The target was a RidA family protein from Mycobacteroides.

Target sequence: MRPITNDQAPEPFGAYSPAVRIGNLVQVSGQIGFDRATAGFAAGDAYRQTVQALNNVRTLLQEADLDLADLLMLRVYAAAAEDFPAINEAFQDVLVEPYPARTTLFGGLPAGVLVEIDGLAVAADV

Starting nanobody, numbered sequentially along its chain: EVQLVESGGGVVQPGGSLRLSCVASRIIFSKNYMAWYRQTPGNQRDWLATITSRGFTLYADSVKGRFTVSRDNAKNTVYLQMNSLRPEDTALYYCRDKSDDYWGQGTLVTVSS

Predicted complex (target, then binder):
């Protein structure tokens, strides 16, 4: 199992890797709407946080020579159901069909965090 | 200054209908997602419906099938069509700009015979 890091992605807080690879599987740890280039969160709304979280996932996948198109599964943690339409709209704007599988849960996020996304990607067979 | 102004509240009999409007000023309405809430005295505001800039919607279970949210971006307006009204729908109704976190002042809906 090989850890994956990128100096453009947010630094991890705690005992976990930002992403890990074993064989053709890459698991990206939960990403929130933090933008390291601005030293803060992106915008305060759920749409903007989702776009930034997906870009953070993309950055880590690209370190493993993958991209968002290689996602098999996304797990989405949303603070409240009222933001889900905006989160889904951001997914349509950033992802390309066919979309990965997805599970969405509501609740359990820190104050100010409206969305967190983890992802499993699979390298295509040659 | 950003303003959200709700209108269309009033008194209606059970089973009746009302259409609420929320007119936005001084925001880029066509890019913002909007939501409706209601509040009874002594309680928190309850979320009812969300509509995105492109028209994606989601409803709370308590109003699904009876209420419809819509928007007209040319008029900077979001609507809440309320059908089959019940006495428990009596509340102060608010619109909210969820993108920039602004609230309207509310419009009162009373459902009584």
């Amino acid at each position: 199992m090989r850890p994956i890091t990128n100096d453009q992605a947010p630094e991890p807080f705690g005992a976990y890797s930002p992403a890990v690879r074993i064989g053709n599987l890459v698991q990206v740890s939960g990403q929130i709407g933090f933008d390291r280039a601005t030293a803060g969160f992106a915008a305060g709304d759920a749409y903007r946080q989702t776009v930034q979280a997906l870009n953070n996932v993309r950055t880590l996948l690209q370190e493993a020579d993958l991209d968002l198109a290689d996602l098999l599964m996304l797990r989405v943690y949303a603070a409240a159901a009222e933001d889900f339409p905006a989160i889904n709209e951001a997914f349509q704007d950033v992802l390309v069909e066919p979309y990965p599988a997805r599970t969405t849960l509501f609740g359990g996020l820190p104050a100010g965090v409206l969305v967190e996304i983890d992802g499993l990607a699979v390298a295509a067979d040659v | 200054e950003v303003q959200l102004v709700e209108s269309g509240g009033g008194v209606v009999q059970p089973g009746g209908s009302l259409r609420l409007s929320c007119v936005a000023s001084r925001i880029i309405f066509s890019k913002n997602y909007m939501a409706w809430y209601r509040q009874t005295p002594g309680n928190q505001r309850d979320w009812l419906a969300t509509i995105t800039s492109r028209g994606f919607t989601l409803y709370a279970d308590s109003v699904k099938g009876r209420f419809t949210v819509s928007r007209d971006n040319a008029k900077n307006t979001v609507y809440l069509q309320m059908n089959s009204l019940r006495p428990e729908d009596t509340a102060l109704y608010y619109c909210r700009d969820k993108s920039d976190d602004y609230w309207g002042q509310g419009t009162l809906v009373t459902v009584s015979s």

All structures and binding outcomes here were predicted by computation, and none was measured.

The first step was Thr52Ser, in the binder's CDR2 loop, where threonine rested against the target's Pro85 and Glu89 and hydrogen-bonded to that glutamate. Relative to the starting design, the swap made the predicted interaction stronger, and this variant became the working design. Serine kept the same contacts while its neighbors gained new ones: Thr50 packed against target Glu82, Phe56 reached target Pro85, and the backbone of Ser53 bonded to target Glu89. Shedding a methyl group probably let the loop settle more closely against the target helix.

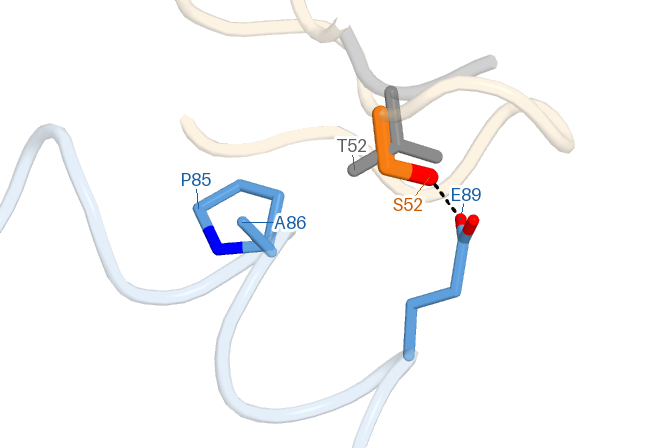
Thr52Ser, with the old side chain in gray, the new one in orange and target Pro85, Ala86 and Glu89 in blue. Dashes in these pictures mark polar contacts in a single prediction; the text follows the consensus of the predictions, so the two can differ.

Next came Arg54Trp, further along CDR2. The arginine formed salt bridges with target Glu89 and Asp93 and hydrogen bonds with Glu89 and Gln92. Applied to the working design, the swap was predicted to disfavor binding strongly, and it was dropped. The variant could not be placed reliably on the target. A bulky, uncharged indole probably could not replace arginine's polar contacts with this acidic patch.

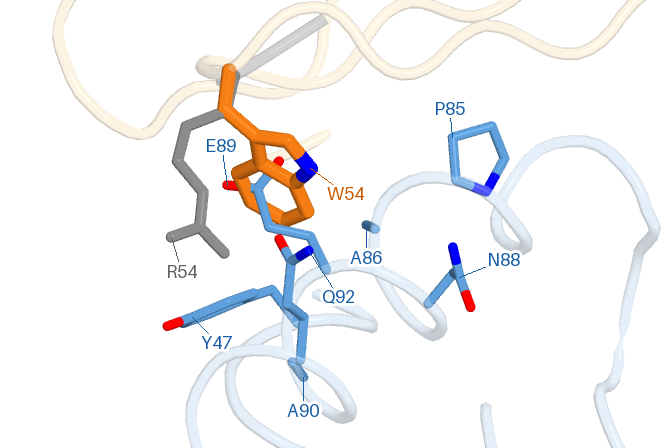
Arg54Trp overlaid on the earlier design's pose, near target Glu89 and Gln92.

Tyr33Glu changed a CDR1 tyrosine that lay against target Asp45 and Ala86 and hydrogen-bonded to Asp83 and the backbone of Ala46. Predicted affinity was severely compromised, so tyrosine stayed. No dependable model of the complex emerged, but the swap removed an aromatic ring and likely brought a negative charge close to the target's aspartates.

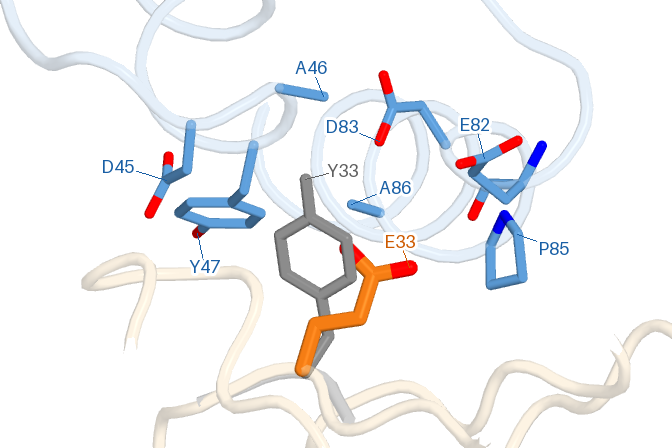
Tyr33Glu among target residues including Asp45, Ala46, Asp83 and Ala86.

The fourth step was Arg54Tyr/Leu58Tyr, both in CDR2. Arg54 held its salt bridges to target Glu89 and Asp93, while Leu58 touched target Ala81, Phe84 and Pro85. The pair made the modelled interaction stronger than the working design's and was carried forward. Tyr54 lay along target Glu89, Gln92 and Asp93, kept the backbone hydrogen bond to Glu89 and formed a hydrogen bond to Asp93. Tyr58 retained leucine's contacts and also reached target Phe106. Broader packing by either ring could have helped, and this step alone did not separate them.

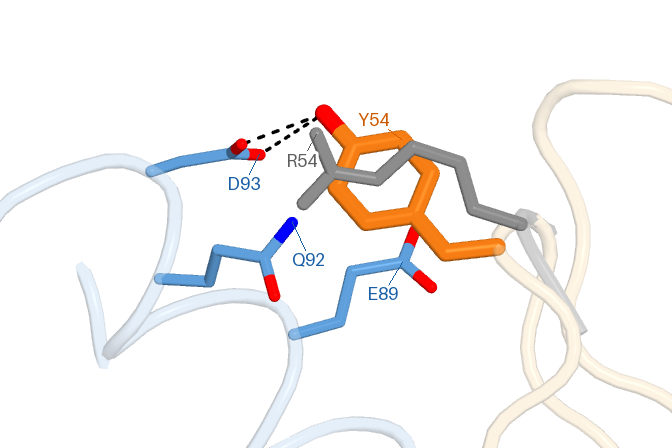
Arg54Tyr beside target Glu89, Gln92 and Asp93.

Tyr54Phe then removed the hydroxyl from the tyrosine that hydrogen-bonded to target Asp93. In the prediction this heavily disfavored binding, and Tyr54 was kept. The variant had no trustworthy bound arrangement. Since only the hydroxyl differed, the likely lesson was that a ring here needed a polar tip able to engage the aspartate.

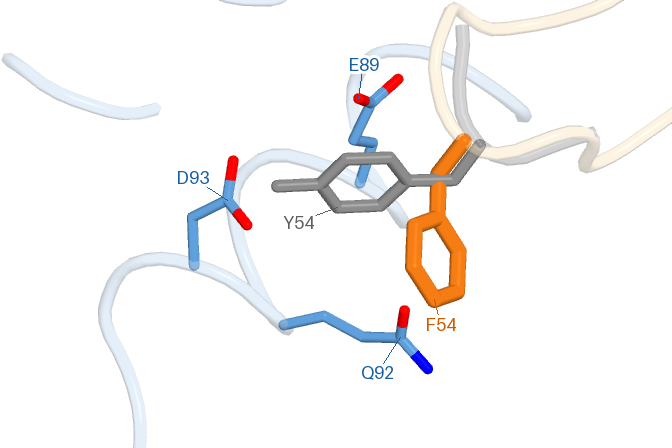
Tyr54Phe with target Glu89, Gln92 and Asp93.

Tyr54Arg/Phe56Tyr altered neighboring rings: Tyr54 covered target Glu89, Gln92 and Asp93, and Phe56 covered target Pro85, Asn88, Glu89 and Gln92. Computed affinity was compromised, and neither swap was adopted. Arg54 regained its salt bridges, while Tyr56 hydrogen-bonded to target Gln92 but no longer touched Asn88. The added polar contacts apparently did not repay the lost packing, though the cost could not be assigned to either swap.

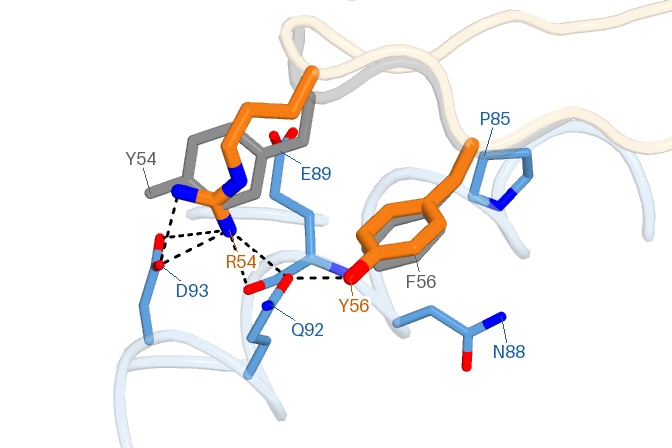
Tyr54Arg/Phe56Tyr alongside target Pro85, Asn88, Glu89, Gln92 and Asp93.

Ser52Thr put a methyl group back on the residue that sat against target Pro85 and hydrogen-bonded to Glu89. Relative to the working design, it made the predicted interaction much weaker, so serine remained. No reliable complex was obtained. Crowding was a plausible cause, but threonine had fitted in the starting design, and the contacts did not explain so large a loss.

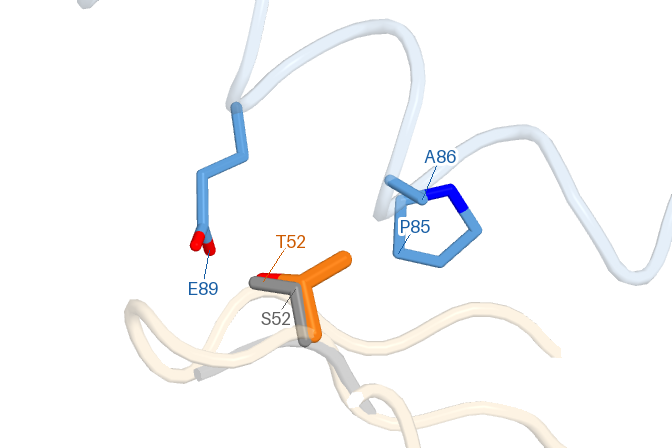
Ser52Thr superimposed on the earlier design's pose, with target Pro85, Ala86 and Glu89.

The eighth step, Asp100Ser, fell in CDR3. This aspartate had formed a salt bridge with target Arg48 in the starting design, but by now only grazed it. The swap was predicted to favor binding and joined the working design. Ser100 made no lasting contact with the target. The gains appeared in the binder's CDR1, where Phe29 now leaned on target Tyr47 and Arg48, and Lys31 on target Tyr47. The benefit therefore seemed indirect, perhaps a small shift that brought CDR1 closer to that helix.

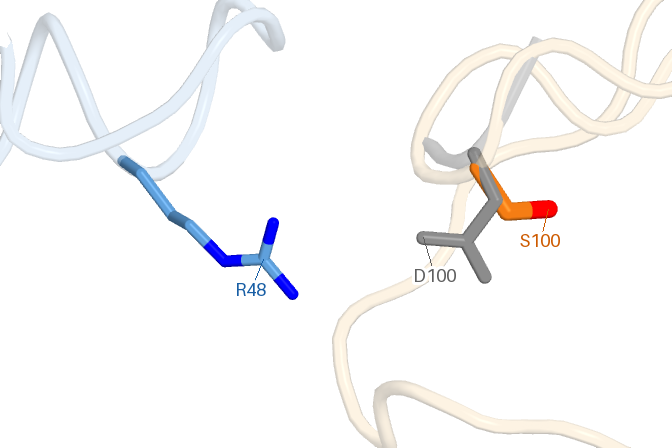
Asp100Ser shown with target Arg48.

Phe56Gln replaced the ring that spanned target Pro85, Asn88, Glu89 and Gln92. Expected affinity fell sharply, and the swap was set aside. The modelling gave no convincing placement for the binder. A flexible, polar glutamine probably could not supply the broad face that phenylalanine laid over the proline and the carbon stems of the helix's polar side chains.

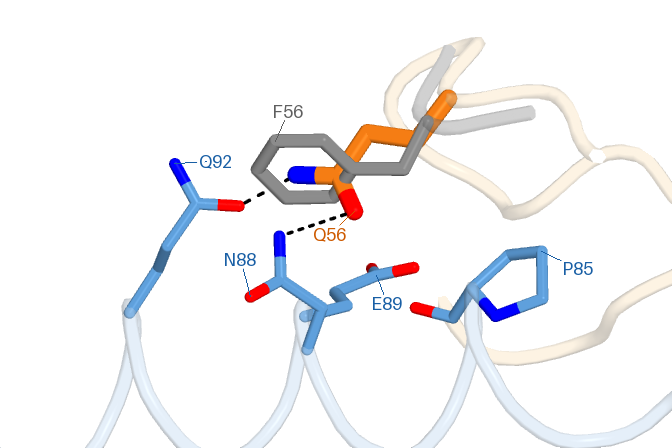
Phe56Gln next to target Pro85, Asn88, Glu89 and Gln92.

Tyr58Leu returned leucine to the position where tyrosine touched target Ala81, Phe84, Pro85 and Phe106. It made the computed interaction far weaker than the working design's, so Tyr58 stayed. Leucine held the other contacts but missed target Phe106, and the binder's Phe29 came away from target Tyr47 and Arg48. This isolated one of the fourth step's swaps, suggesting that the longer aromatic side chain both covered this hydrophobic patch and steadied the binder's orientation.

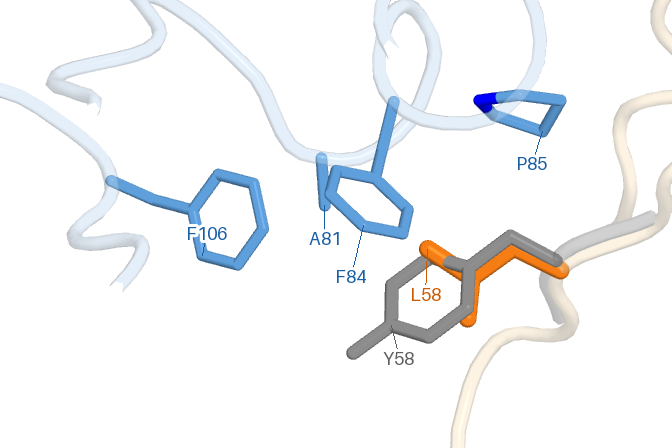
Tyr58Leu with target Ala81, Phe84, Pro85 and Phe106.

Tyr33Asn/Ser53Asn involved both CDR1 and CDR2. Tyr33 nestled against target Asp45, Asp83 and Ala86, with hydrogen bonds to Ala46 and Asp83, and Ser53 bonded to target Glu89 through its backbone and side chain. Applied together, the swaps strongly disfavored predicted binding and were discarded. The bound geometry was too uncertain to read. Asparagine may have been too short to stand in for tyrosine, although the change at position 53 could also have contributed.

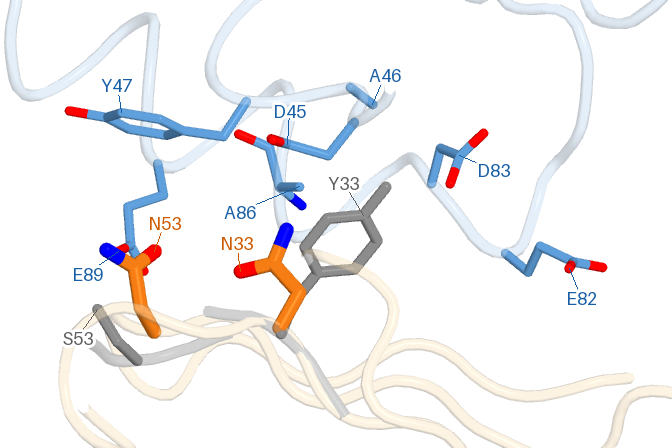
Tyr33Asn/Ser53Asn laid over the earlier design's pose, near target Asp45, Ala46, Asp83 and Glu89.

Tyr33Arg/Ser53Val changed the same binder residues, the tyrosine beside target Asp45 and Asp83 and the serine bonded to target Glu89. Modelled affinity was badly compromised, leaving the working design unchanged. Again there was no credible complex to inspect. Arginine's charge might have been expected to suit the aspartates, but the tyrosine ring was gone and valine had no hydroxyl for the glutamate. Either loss could have been responsible.

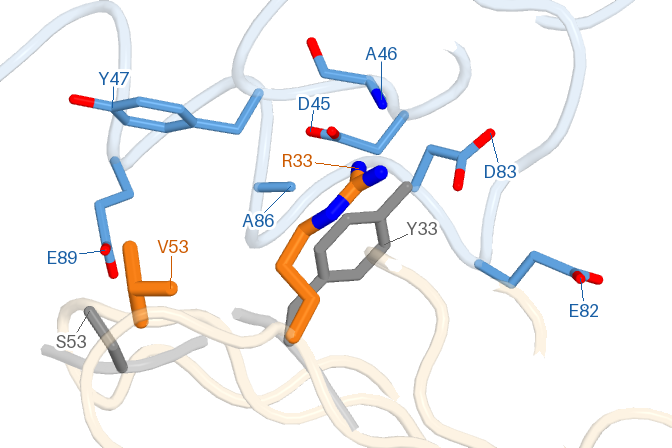
Tyr33Arg/Ser53Val overlaid on the earlier design's pose, with target Asp45, Asp83, Ala86 and Glu89.

Phe56Ser put a small polar residue in place of the ring lying across target Pro85, Asn88, Glu89 and Gln92. Against the working design, the predicted interaction was much weaker, and phenylalanine was retained. The variant found no well-defined position on the target. Together with the glutamine result, this pointed to a need for a large, flat packing surface at position 56.

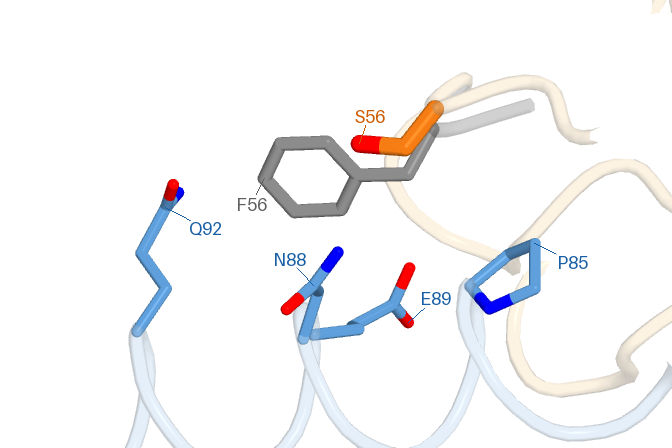
Phe56Ser placed on the earlier design's pose, beside target Pro85, Asn88, Glu89 and Gln92.

Ser52Thr/Tyr54Arg brought back starting residues where serine met target Pro85 and Glu89 and tyrosine met target Glu89, Gln92 and Asp93. The combination was computed to disfavor binding greatly and was not kept. Thr52 made the same contacts as serine, and Arg54 formed salt bridges with target Glu89 and Asp93 but lacked tyrosine's packing against Gln92 and Asp93. Farther away, binder Phe29 lost target Tyr47 and Arg48, and binder Tyr33 stopped packing against target Asp83. Changes in CDR2 thus seemed to affect how CDR1 was seated.

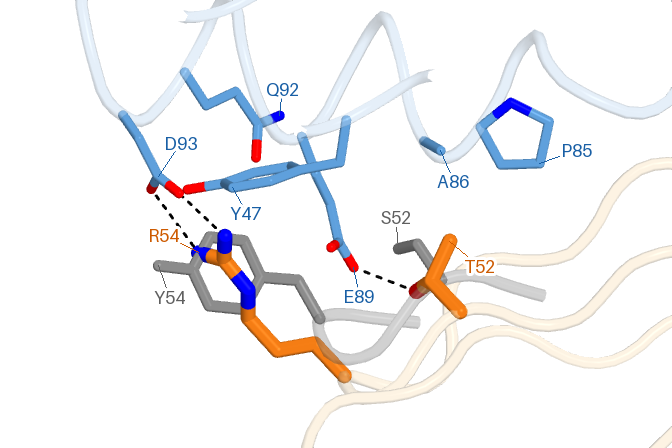
Ser52Thr/Tyr54Arg among target residues including Pro85, Glu89, Gln92 and Asp93.

In Phe29Met/Ser52Tyr, the old phenylalanine rested on target Tyr47 and Arg48, and the old serine on target Pro85 and Glu89. Predicted affinity dropped steeply, and both swaps were left behind. No secure binding mode was found. Tyrosine was probably too large for a site where even threonine scored below serine, so the step said little about methionine at position 29.

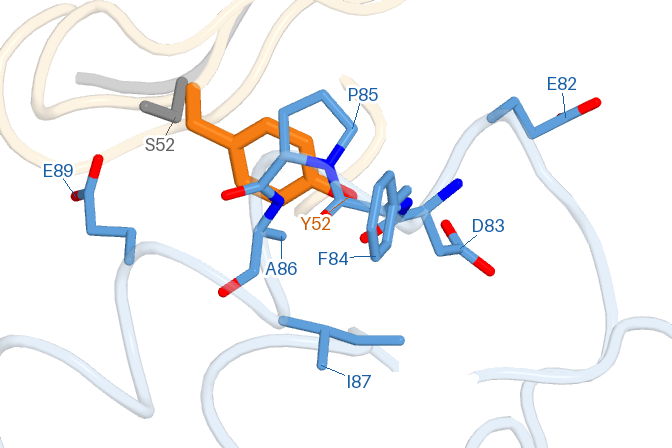
Ser52Tyr superimposed on the earlier design's pose, near target Pro85, Ala86 and Glu89.

Lys31Asn/Tyr54Phe changed binder residues that shared a partner. Lys31 touched target Tyr47 and formed a salt bridge with Asp93, the aspartate to which Tyr54 hydrogen-bonded. Relative to the working design, the pair made the modelled interaction far weaker and was rejected. The complex could not be predicted with confidence. Tyr54Phe had already been very costly alone, so it may have accounted for the result, leaving the lysine's contribution unresolved.

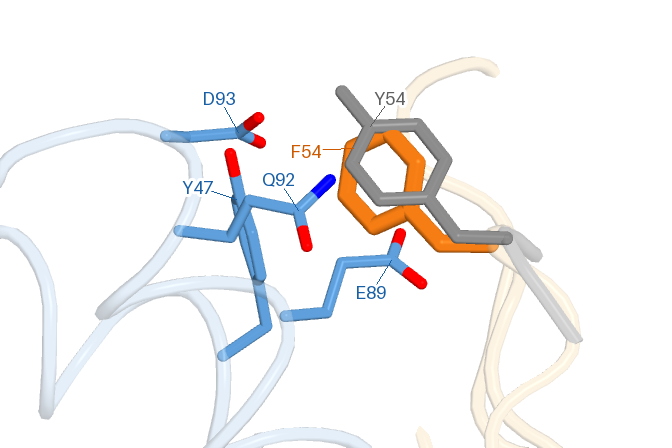
Tyr54Phe laid over the earlier design's pose, with target Tyr47, Glu89, Gln92 and Asp93.

Ser52Phe introduced a ring where serine tucked against target Pro85 and hydrogen-bonded to Glu89. Applied to the working design, it was predicted to disfavor binding strongly, and serine stayed. The variant yielded no dependable bound structure. Phenylalanine lacked the hydroxyl and probably collided with the helix, consistent with the other larger residues tried here.

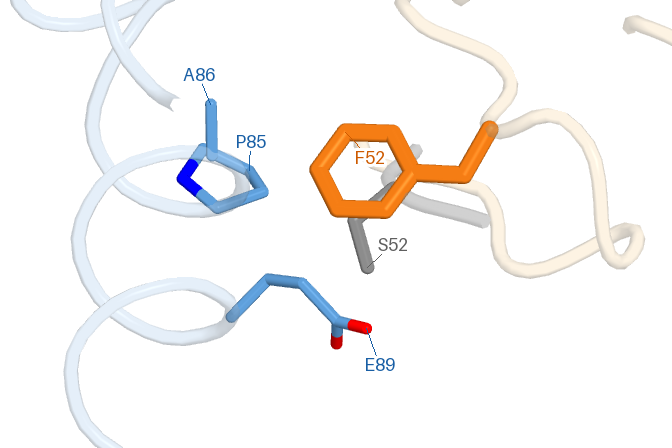
Ser52Phe beside target Pro85, Ala86 and Glu89.

The best design overall carried Thr52Ser/Arg54Tyr/Leu58Tyr/Asp100Ser. It was predicted to bind far better than the starting nanobody, and its interface was modelled with confidence.

Final sequence: EVQLVESGGGVVQPGGSLRLSCVASRIIFSKNYMAWYRQTPGNQRDWLATISSYGFTYYADSVKGRFTVSRDNAKNTVYLQMNSLRPEDTALYYCRDKSSDYWGQGTLVTVSS

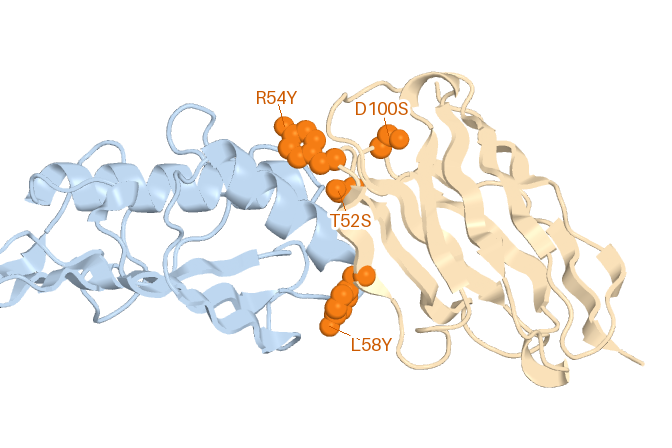
The whole final complex, with the target in pale blue, the binder in pale orange and the side chains that differ from the start as orange spheres.

The predictions favored a binder that fitted CDR2 closely along the target helix running from Ala81 to Asp93. Position 52 did best with a small serine, which joined Ser53 in hydrogen-bonding to target Glu89. Aromatic residues surrounded that pair: Tyr54 with a hydroxyl for target Asp93, Phe56 spread over the helix, and Tyr58 reaching the hydrophobic patch at target Phe84 and Phe106. Although the surface was acidic, designs with tyrosine at 54 outperformed those with arginine, a comparison always made alongside another swap.

In CDR1, the favored design kept Tyr33 for packing and hydrogen bonds near target Ala46 and Asp83. Binder Phe29 and Lys31 lay against target Tyr47, contacts that appeared with a small, neutral serine at position 100. The binder's framework residues Tyr37 and Trp47, together with Thr50, Arg96 and Lys98, gathered around target Glu82, the basic residues supplying salt bridges. These positions were never varied, so their importance was inferred from contacts alone.

The predictions argued against extra bulk at binder position 52, phenylalanine or tryptophan at 54, nonaromatic polar residues at 56, leucine at 58 and an acidic residue at 33. Overall, they favored close aromatic packing, with hydroxyl groups placed to meet the target's carboxylates.